# Mutating a nanobody against Marinobacter ComJ

The surface this nanobody covers on competence protein J (ComJ), from Marinobacter, combines a strand near the end of the chain, a neighbouring proline and leucine, and a charged stretch of helix. The structures and the effects of each mutation are computed, not measured.

Target sequence: MKEITLELSSDFRQIQVFDGEFDPLDSDDDLEWDAEAVKRFGCYCPQVVALGVIENQDHILPVRIHAASCDPELSQWDHVVEFPFECLSGLVDIGSEMVRLPAGKYQLRWSVRKISPHAGDYRIDFIRSDQQTQRVLKQLSA

Starting nanobody: EVQLVESGGGLVQAGGSLRLSCVASGIIDEDGAMAWYRQPPGNERDWVATIDIESTYYADSVKGRFTVSRDNAKNTLYLQMNSLEPEDTATYYCWDSDEDIWGQGTLVTVSS

Predicted starting complex, target first:
């Protein structure tokens, strides 16, 4: 497991993740922020994953990279969701921060802990996986 | 369309055991996650346990006492609850992640 910590600001209540050599303005597909996506803390299209936040803020965001499965630590988080993601270039853009990520297929795990009604703690886990599905492992209560 | 129906709740003395069942009336993806939640009287719904194709996960308050399992052939999720305490008194809900649906709940009351 490799870990880095990013300092970044969210905008439009989200943090977008895409391959480092991809221009998101070239996407043919739209991200759909419907009520289900808001509740799930995210949505995706083939090239972009958008991760939902409780409110825009400055984030201290841990990012972990795993070669194999890892414990989602569901006791420590209020909400945990996974999205399919593929890194083609060996780089990933996370909220305008460039990170080295070995090329391959991943489950992108988004973990959310509610600190207050207006703030959260978050973590990204990239998990090398042939599984390419969106799934919610724990849902934050309304 | 899938519906979830919980059963097996009731009144039990502290130290006792209960087994809850959640039957799905439809096709459930065996690769998808399912979970148990509980809502104590007058409180928010709390996460209890999750099962997915890879493993099971438990809240700290129930770890070692509760066991989640599923029988995909019967479309049934189970919660085995041992060493019950009065603090386990709640309505227990089954949840399916793929459909984002809940059962109606089954009441568990643990008396001292």
């Amino acid at each position: 497991m490799k870990e880095i910590t990013l300092e970044l600001s969210s905008d439009f209540r989200q943090i977008q993740v895409f391959d480092g050599e991809f221009d998101p303005l070239d996407s043919d597909d739209d991200l759909e922020w419907d009520a289900e996506a808001v509740k799930r803390f995210g949505c995706y299209c083939p090239q972009v994953v958008a991760l939902g936040v409780i409110e825009n803020q400055d984030h201290i965001l841990p990012v972990r990279i795993h070669a194999a499965s890892c414990d989602p630590e569901l006791s420590q988080w209020d909400h945990v969701v996974e999205f399919p993601f593929e890194c083609l270039s060996g780089l990933v853009d996370i909220g305008s921060e460039m990170v080295r990520l070995p090329a391959g297929k991943y489950q992108l795990r988004w973990s959310v802990r509610k600190i207050s009604p207006h703030a959260g703690d978050y973590r990204i886990d990239f998990i090398r996986s042939d599984q390419q599905t969106q799934r919610v492992l724990k849902q934050l209560s309304a | 369309e899938v519906q979830l129906v919980e059963s097996g709740g009731g009144l039990v003395q502290a130290g006792g055991s209960l087994r809850l069942s959640c039957v799905a009336s439809g096709i459930i993806d065996e690769d998808g996650a399912m979970a148990w939640y509980r809502q104590p009287p007058g409180n928010e719904r709390d996460w209890v346990a999750t099962i997915d194709i890879e493993s099971t996960y438990y809240a700290d308050s129930v770890k070692g006492r509760f066991t989640v399992s599923r029988d995909n052939a019967k479309n049934t999720l189970y919660l085995q609850m041992n060493s019950l305490e009065p603090e386990d008194t709640a309505t227990y809900y089954c949840w399916d992640s793929d459909e984002d649906i809940w059962g109606q709940g089954t009441l568990v009351t643990v008396s001292s």

Numbering is sequential along each chain, with no antibody scheme. Each step mutates the running best, which at first is the starting nanobody.

## Step 1: D31W and Y58D

The D31W/Y58D variant is predicted to engage the target about as strongly as the running best does, and is not kept. In the binder's CDR1, Asp31 only grazes target Arg135, and Trp31 finds no lasting partner. In CDR2, the backbone of Tyr58 hydrogen-bonds to target Ser75, which Asp58 merely brushes. These contacts may matter little, or the two mutations may offset each other.

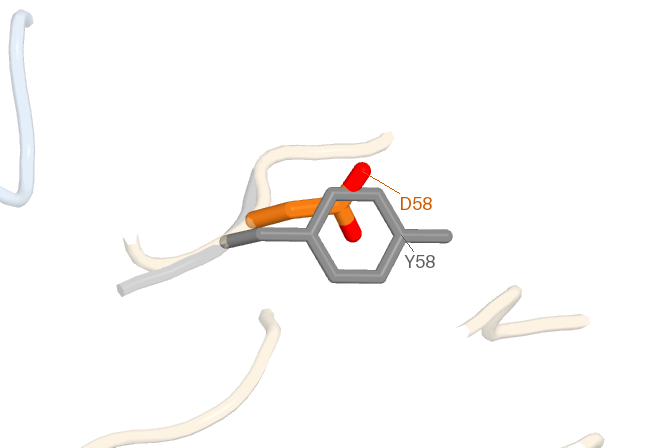
Y58D, with the old side chain gray and the new one orange; target residues, blue in these close-ups, are too distant to appear here. Only one of the repeated predictions is pictured each time, with dashes for its possible hydrogen bonds; some don't hold up in repeat predictions, and the text doesn't count them.

## Step 2: Y58S and D100H

Against the target, Y58S with D100H makes for a far worse predicted binder. The variant cannot be placed reliably, so its contacts are unknown. Beforehand, binder Tyr58 bonds to target Ser75, while Asp100 in CDR3 forms a salt bridge with target Lys39, hydrogen-bonds to Gln139 and sits near the like-charged Glu36. Histidine removes that negative charge and adds bulk, but either mutation could be responsible.

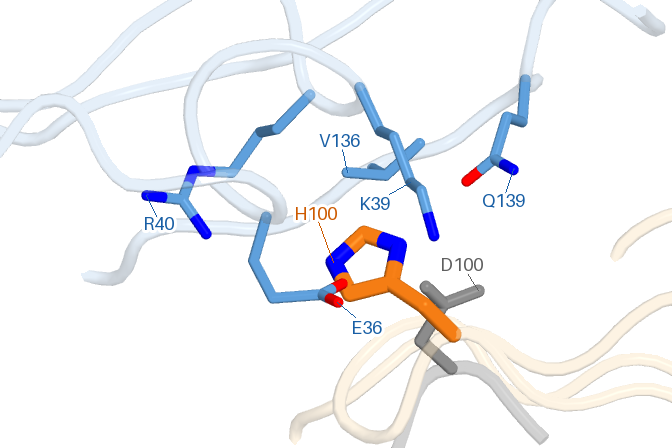
D100H beside target Glu36, Lys39 and Gln139.

## Step 3: Y57L

The Y57L variant is dropped, as it is predicted to bind far worse. Tyr57 in the binder's CDR2 lies against target Pro72 and Leu74, and with leucine no dependable arrangement emerges. Flat aromatic rings pair well with proline, so hydrophobicity alone may not be enough here.

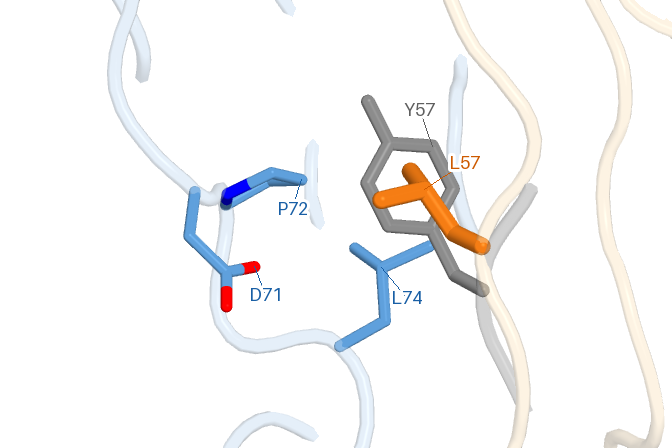
Y57L with target Asp71, Pro72 and Leu74.

## Step 4: Y58K

The Y58K variant is expected to engage the target less strongly than the running best does, and its placement is uncertain. Binder Tyr58 bonds to target Ser75 through its backbone, which lysine could also offer, so the contacts do not explain the loss.

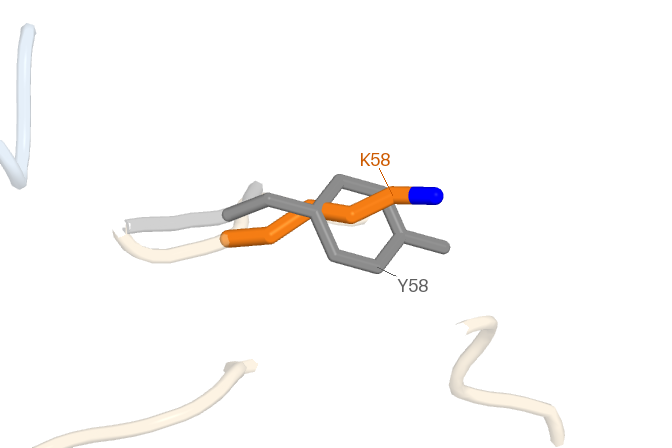
Y58K, with no target residue near enough to draw.

## Step 5: S97D

S97D makes for a far worse binder in the prediction. Ser97 in the binder's CDR3 hydrogen-bonds to the backbone of target Val136, whereas the aspartate variant has no well-defined position on ComJ. A charged carboxylate cannot donate a hydrogen bond as a hydroxyl can, and may be costly to bury beside the strand.

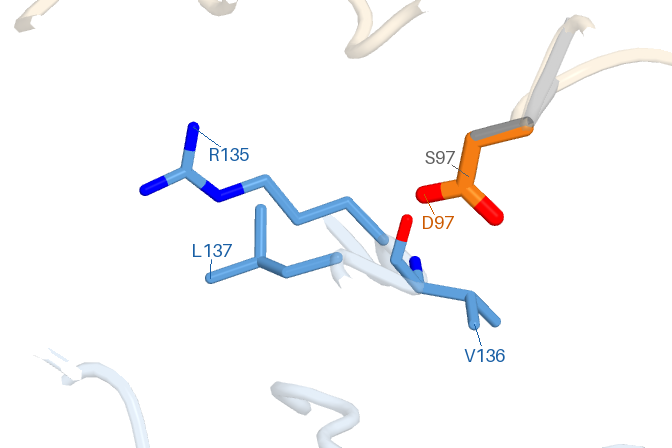
S97D overlaid on the earlier design's pose, with target Arg135, Val136 and Leu137.

## Step 6: S97A

The S97A variant is also dropped, with weaker predicted binding. Binder Ala97 only skims target Val136, and the serine's hydrogen bond is gone. Alanine is serine without the hydroxyl, so that group appears useful in this design. The loss is milder than with aspartate, perhaps because alanine adds neither bulk nor charge.

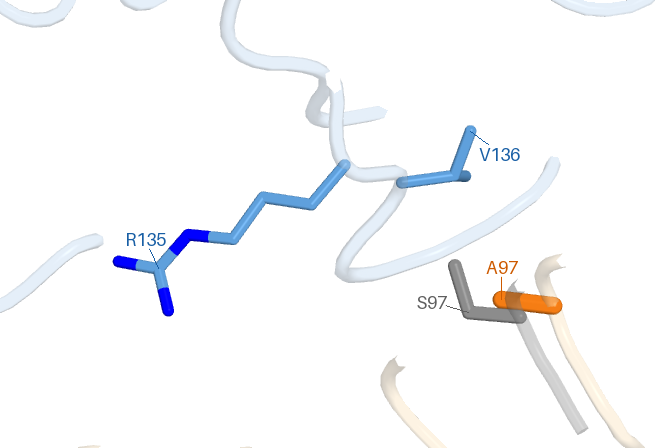
S97A next to target Arg135 and Val136.

## Step 7: A59S and S97L

The A59S/S97L variant is predicted to engage the target far less strongly than the running best does, and it settles into no clear pose. Binder Ala59 in CDR2 has only a glancing contact with target Ser75, while Ser97 bonds to the Val136 backbone. Leucine lacks the hydroxyl and could crowd the strand, although the pairing leaves the cause open.

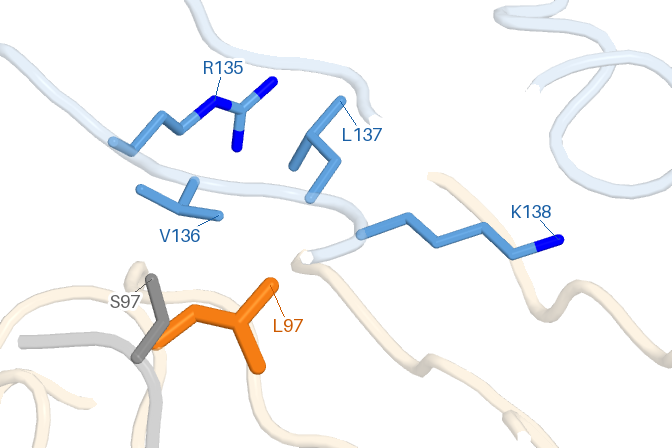
S97L alongside target Arg135, Val136, Leu137 and Lys138.

## Step 8: T50L

Against the target, T50L makes for a far worse modelled binder. Thr50 in the binder's CDR2 does two jobs, resting against target Leu74 and hydrogen-bonding to the backbone of Leu137. Leucine is larger and cannot make that side-chain bond, which may be why the complex becomes uncertain.

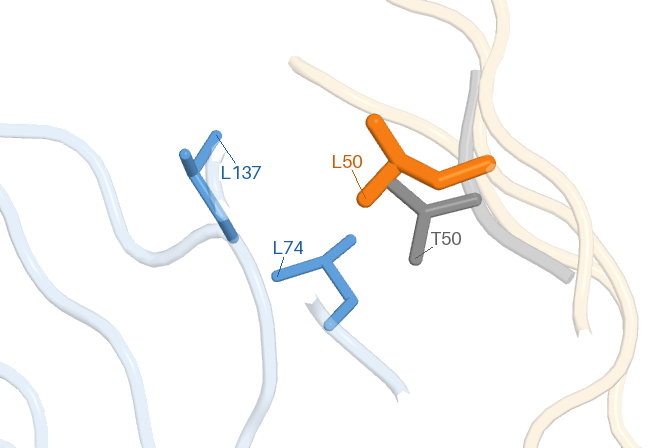
T50L with target Leu74 and Leu137.

## Step 9: D31E and T50R

The D31E/T50R variant is discarded, since its predicted binding is far worse and no trustworthy pose remains. Binder Asp31 has little contact with target Arg135 to lose, but Thr50 meets both Leu74 and Leu137. A long, charged arginine seems ill suited to that spot, though its effect is not isolated.

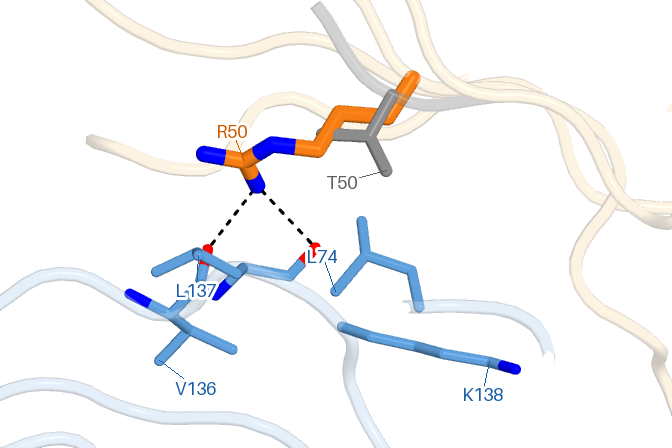
T50R among target Leu74, Val136, Leu137 and Lys138.

## Step 10: T50E and Y57D

The T50E/Y57D variant is computed to engage the target far less strongly than the running best does. Its contacts cannot be read reliably. The binder's original threonine and tyrosine both touch target Leu74, and two carboxylates are probably poor company for that nonpolar side chain. Their separate shares are unknown.

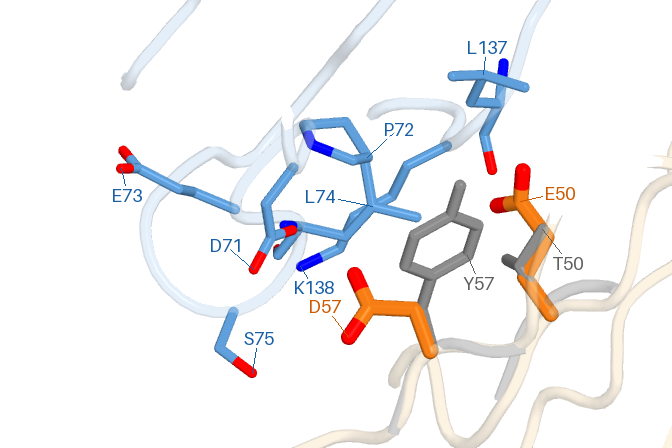
T50E and Y57D overlaid on the earlier design's pose, near target Pro72, Leu74 and Leu137.

## Step 11: Y57E

Y57E on its own makes for a far worse predicted binder, with no convincing fit to ComJ. Glutamate replaces the binder ring that covers target Pro72 and Leu74. It offers little nonpolar surface, and its charge may also be unwelcome near target Asp71.

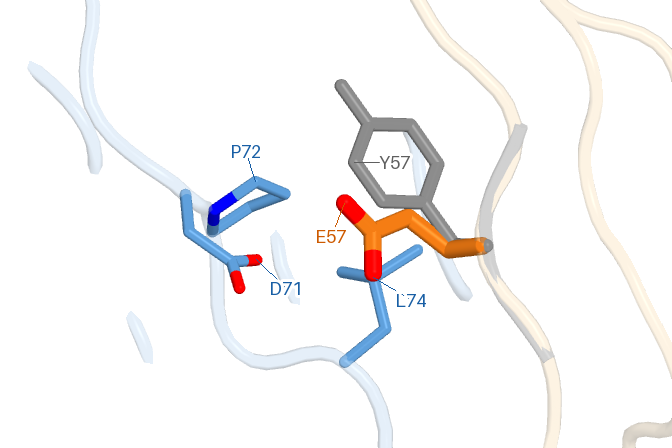
Y57E overlaid on the earlier design's pose, with target Asp71, Pro72 and Leu74.

## Step 12: E54D

The E54D variant brings no clear predicted gain or loss, so the running best stays. Glu54 in the binder's CDR2 lightly touches target Ser69, Gln131 and Arg135, and the shorter Asp54 holds none of them consistently. These fringe contacts seem to contribute little.

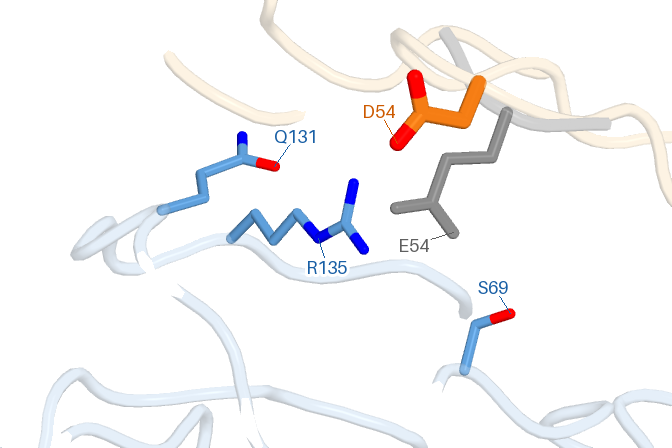
E54D near target Ser69, Gln131 and Arg135.

## Step 13: T50Y and Y57K

The T50Y/Y57K variant is expected to engage the target far less strongly than the running best does, and its position is unresolved. A bulky ring replaces the binder's small threonine at target Leu74 and Leu137, while a flexible, charged lysine replaces the ring at Pro72 and Leu74. Either could disrupt the fit.

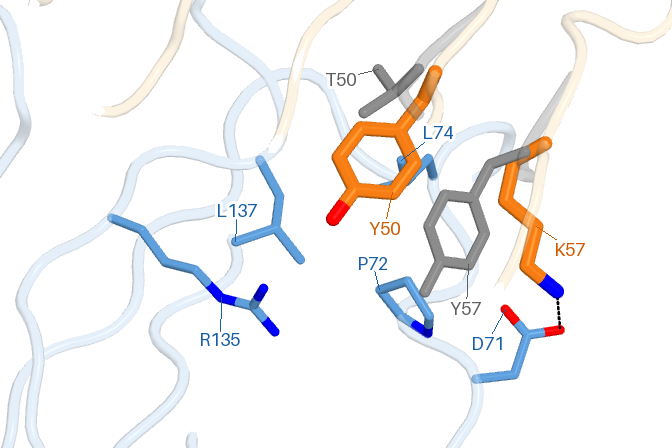
T50Y and Y57K with target Pro72, Leu74 and Leu137.

## Step 14: Y57I

Against the target, Y57I makes for a worse predicted binder. Binder Ile57 still sits against target Pro72 and Leu74, so the partners are unchanged, but a branched chain may cover them less well than a ring. The contacts do not show why isoleucine is tolerated better than leucine.

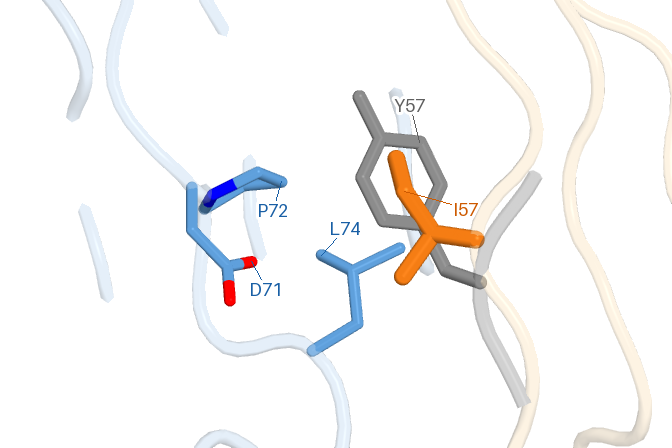
Y57I beside target Asp71, Pro72 and Leu74.

## Step 15: Y57Q

The Y57Q variant is dropped, being modelled as a far worse binder with no credible pose. Glutamine is neutral, so charge alone cannot explain the losses at binder position 57. Every replacement so far removes the aromatic face from target Pro72 and Leu74, the likeliest common cause.

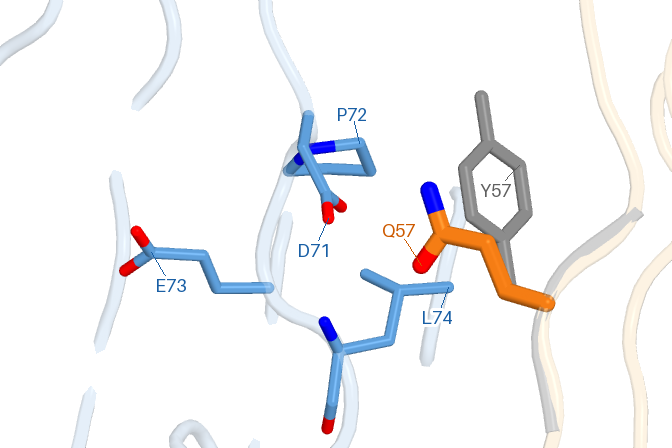
Y57Q overlaid on the earlier design's pose, with target Asp71, Pro72, Glu73 and Leu74.

## Step 16: D98S and D100N

The D98S/D100N variant is predicted to engage the target more strongly than the running best does, and takes its place. In the binder's CDR3, neither Asp98 nor Ser98 makes a persistent target contact. Asn100 gives up the salt bridge to target Lys39, keeps the bond to Gln139 and now hydrogen-bonds to Glu36. Turning a likely repulsion into a hydrogen bond could explain the gain, but D98S also removes a negative charge and may contribute.

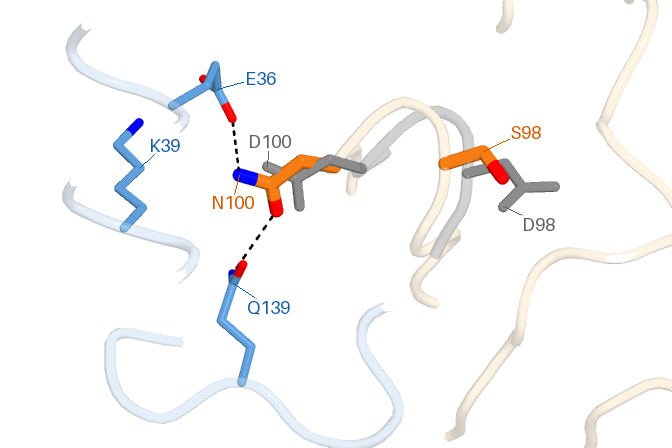
D100N and D98S with target Glu36, Lys39 and Gln139.

## Step 17: A33P

Added to D98S and D100N, A33P makes for a far better predicted binder and is kept. Ala33 in the binder's CDR1 touches only target Leu137, whereas Pro33 lies along Arg135, Val136 and Leu137. The backbone of binder Asp31 also gains a hydrogen bond to Arg135. Two bonds disappear, from binder Ser97 to the Val136 backbone and from Asn100 to Gln139. Proline's wider contact, perhaps helped by a stiffer loop, appears to outweigh them.

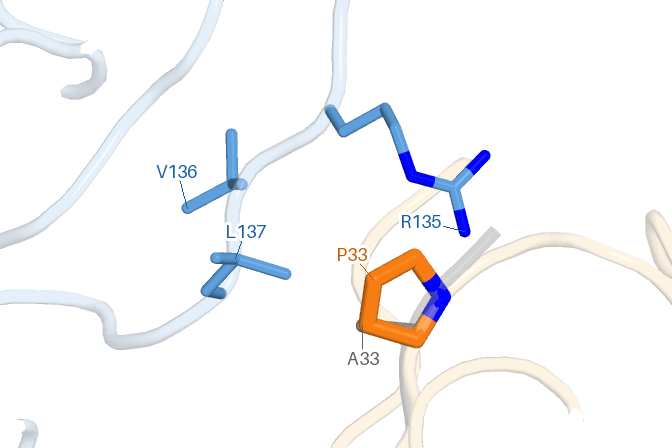
A33P against target Arg135, Val136 and Leu137.

## The resulting design

The best design overall carries A33P, D98S and D100N. It is predicted to bind far better than the starting nanobody, with a confidently modelled interface.

Final nanobody: EVQLVESGGGLVQAGGSLRLSCVASGIIDEDGPMAWYRQPPGNERDWVATIDIESTYYADSVKGRFTVSRDNAKNTLYLQMNSLEPEDTATYYCWDSSENIWGQGTLVTVSS

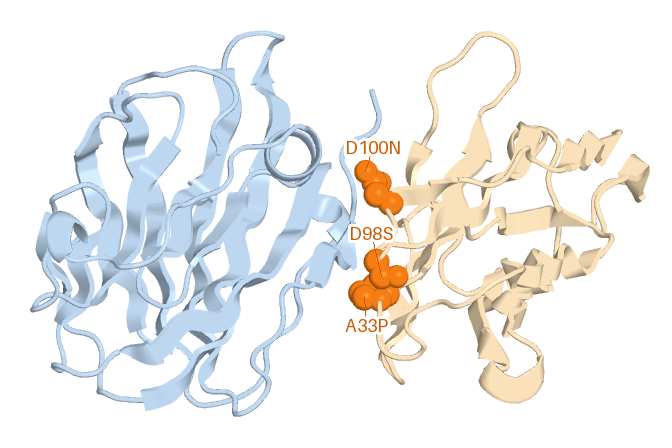
The final complex, with the target pale blue, the binder pale orange and the mutated side chains as orange spheres.

## What ComJ wants from a binder

The predictions favor close coverage of the target strand from Arg135 to Lys138. Binder Pro33 supplies compact nonpolar contact there, while Asp52 forms a salt bridge with Arg135 and Trp95 rests on Val136 and Gln139. In the framework, Trp47 lies against target Leu74, Ser75 and Lys138, Tyr37 bonds to the Gln139 backbone, and Arg45 touches Ser141. Of these positions, only 33 is tested by mutation.

At target Pro72 and Leu74, the predictions favor tyrosine at binder position 57 over aliphatic, polar or charged replacements. Position 50 appears to need a small side chain like threonine, able to touch Leu74 and bond to the Leu137 backbone. Serine is the preferred residue tried at 97, although it ends up contacting Val136 without its hydrogen bond. Near target Glu36, a neutral hydrogen-bond donor at binder position 100 looks favorable, with asparagine tested only alongside Ser98.

The changes to avoid are losing the ring at 57 and adding bulk or charge at 50 or 97. Those tried at 31, 54 and 58 offer no predicted gain.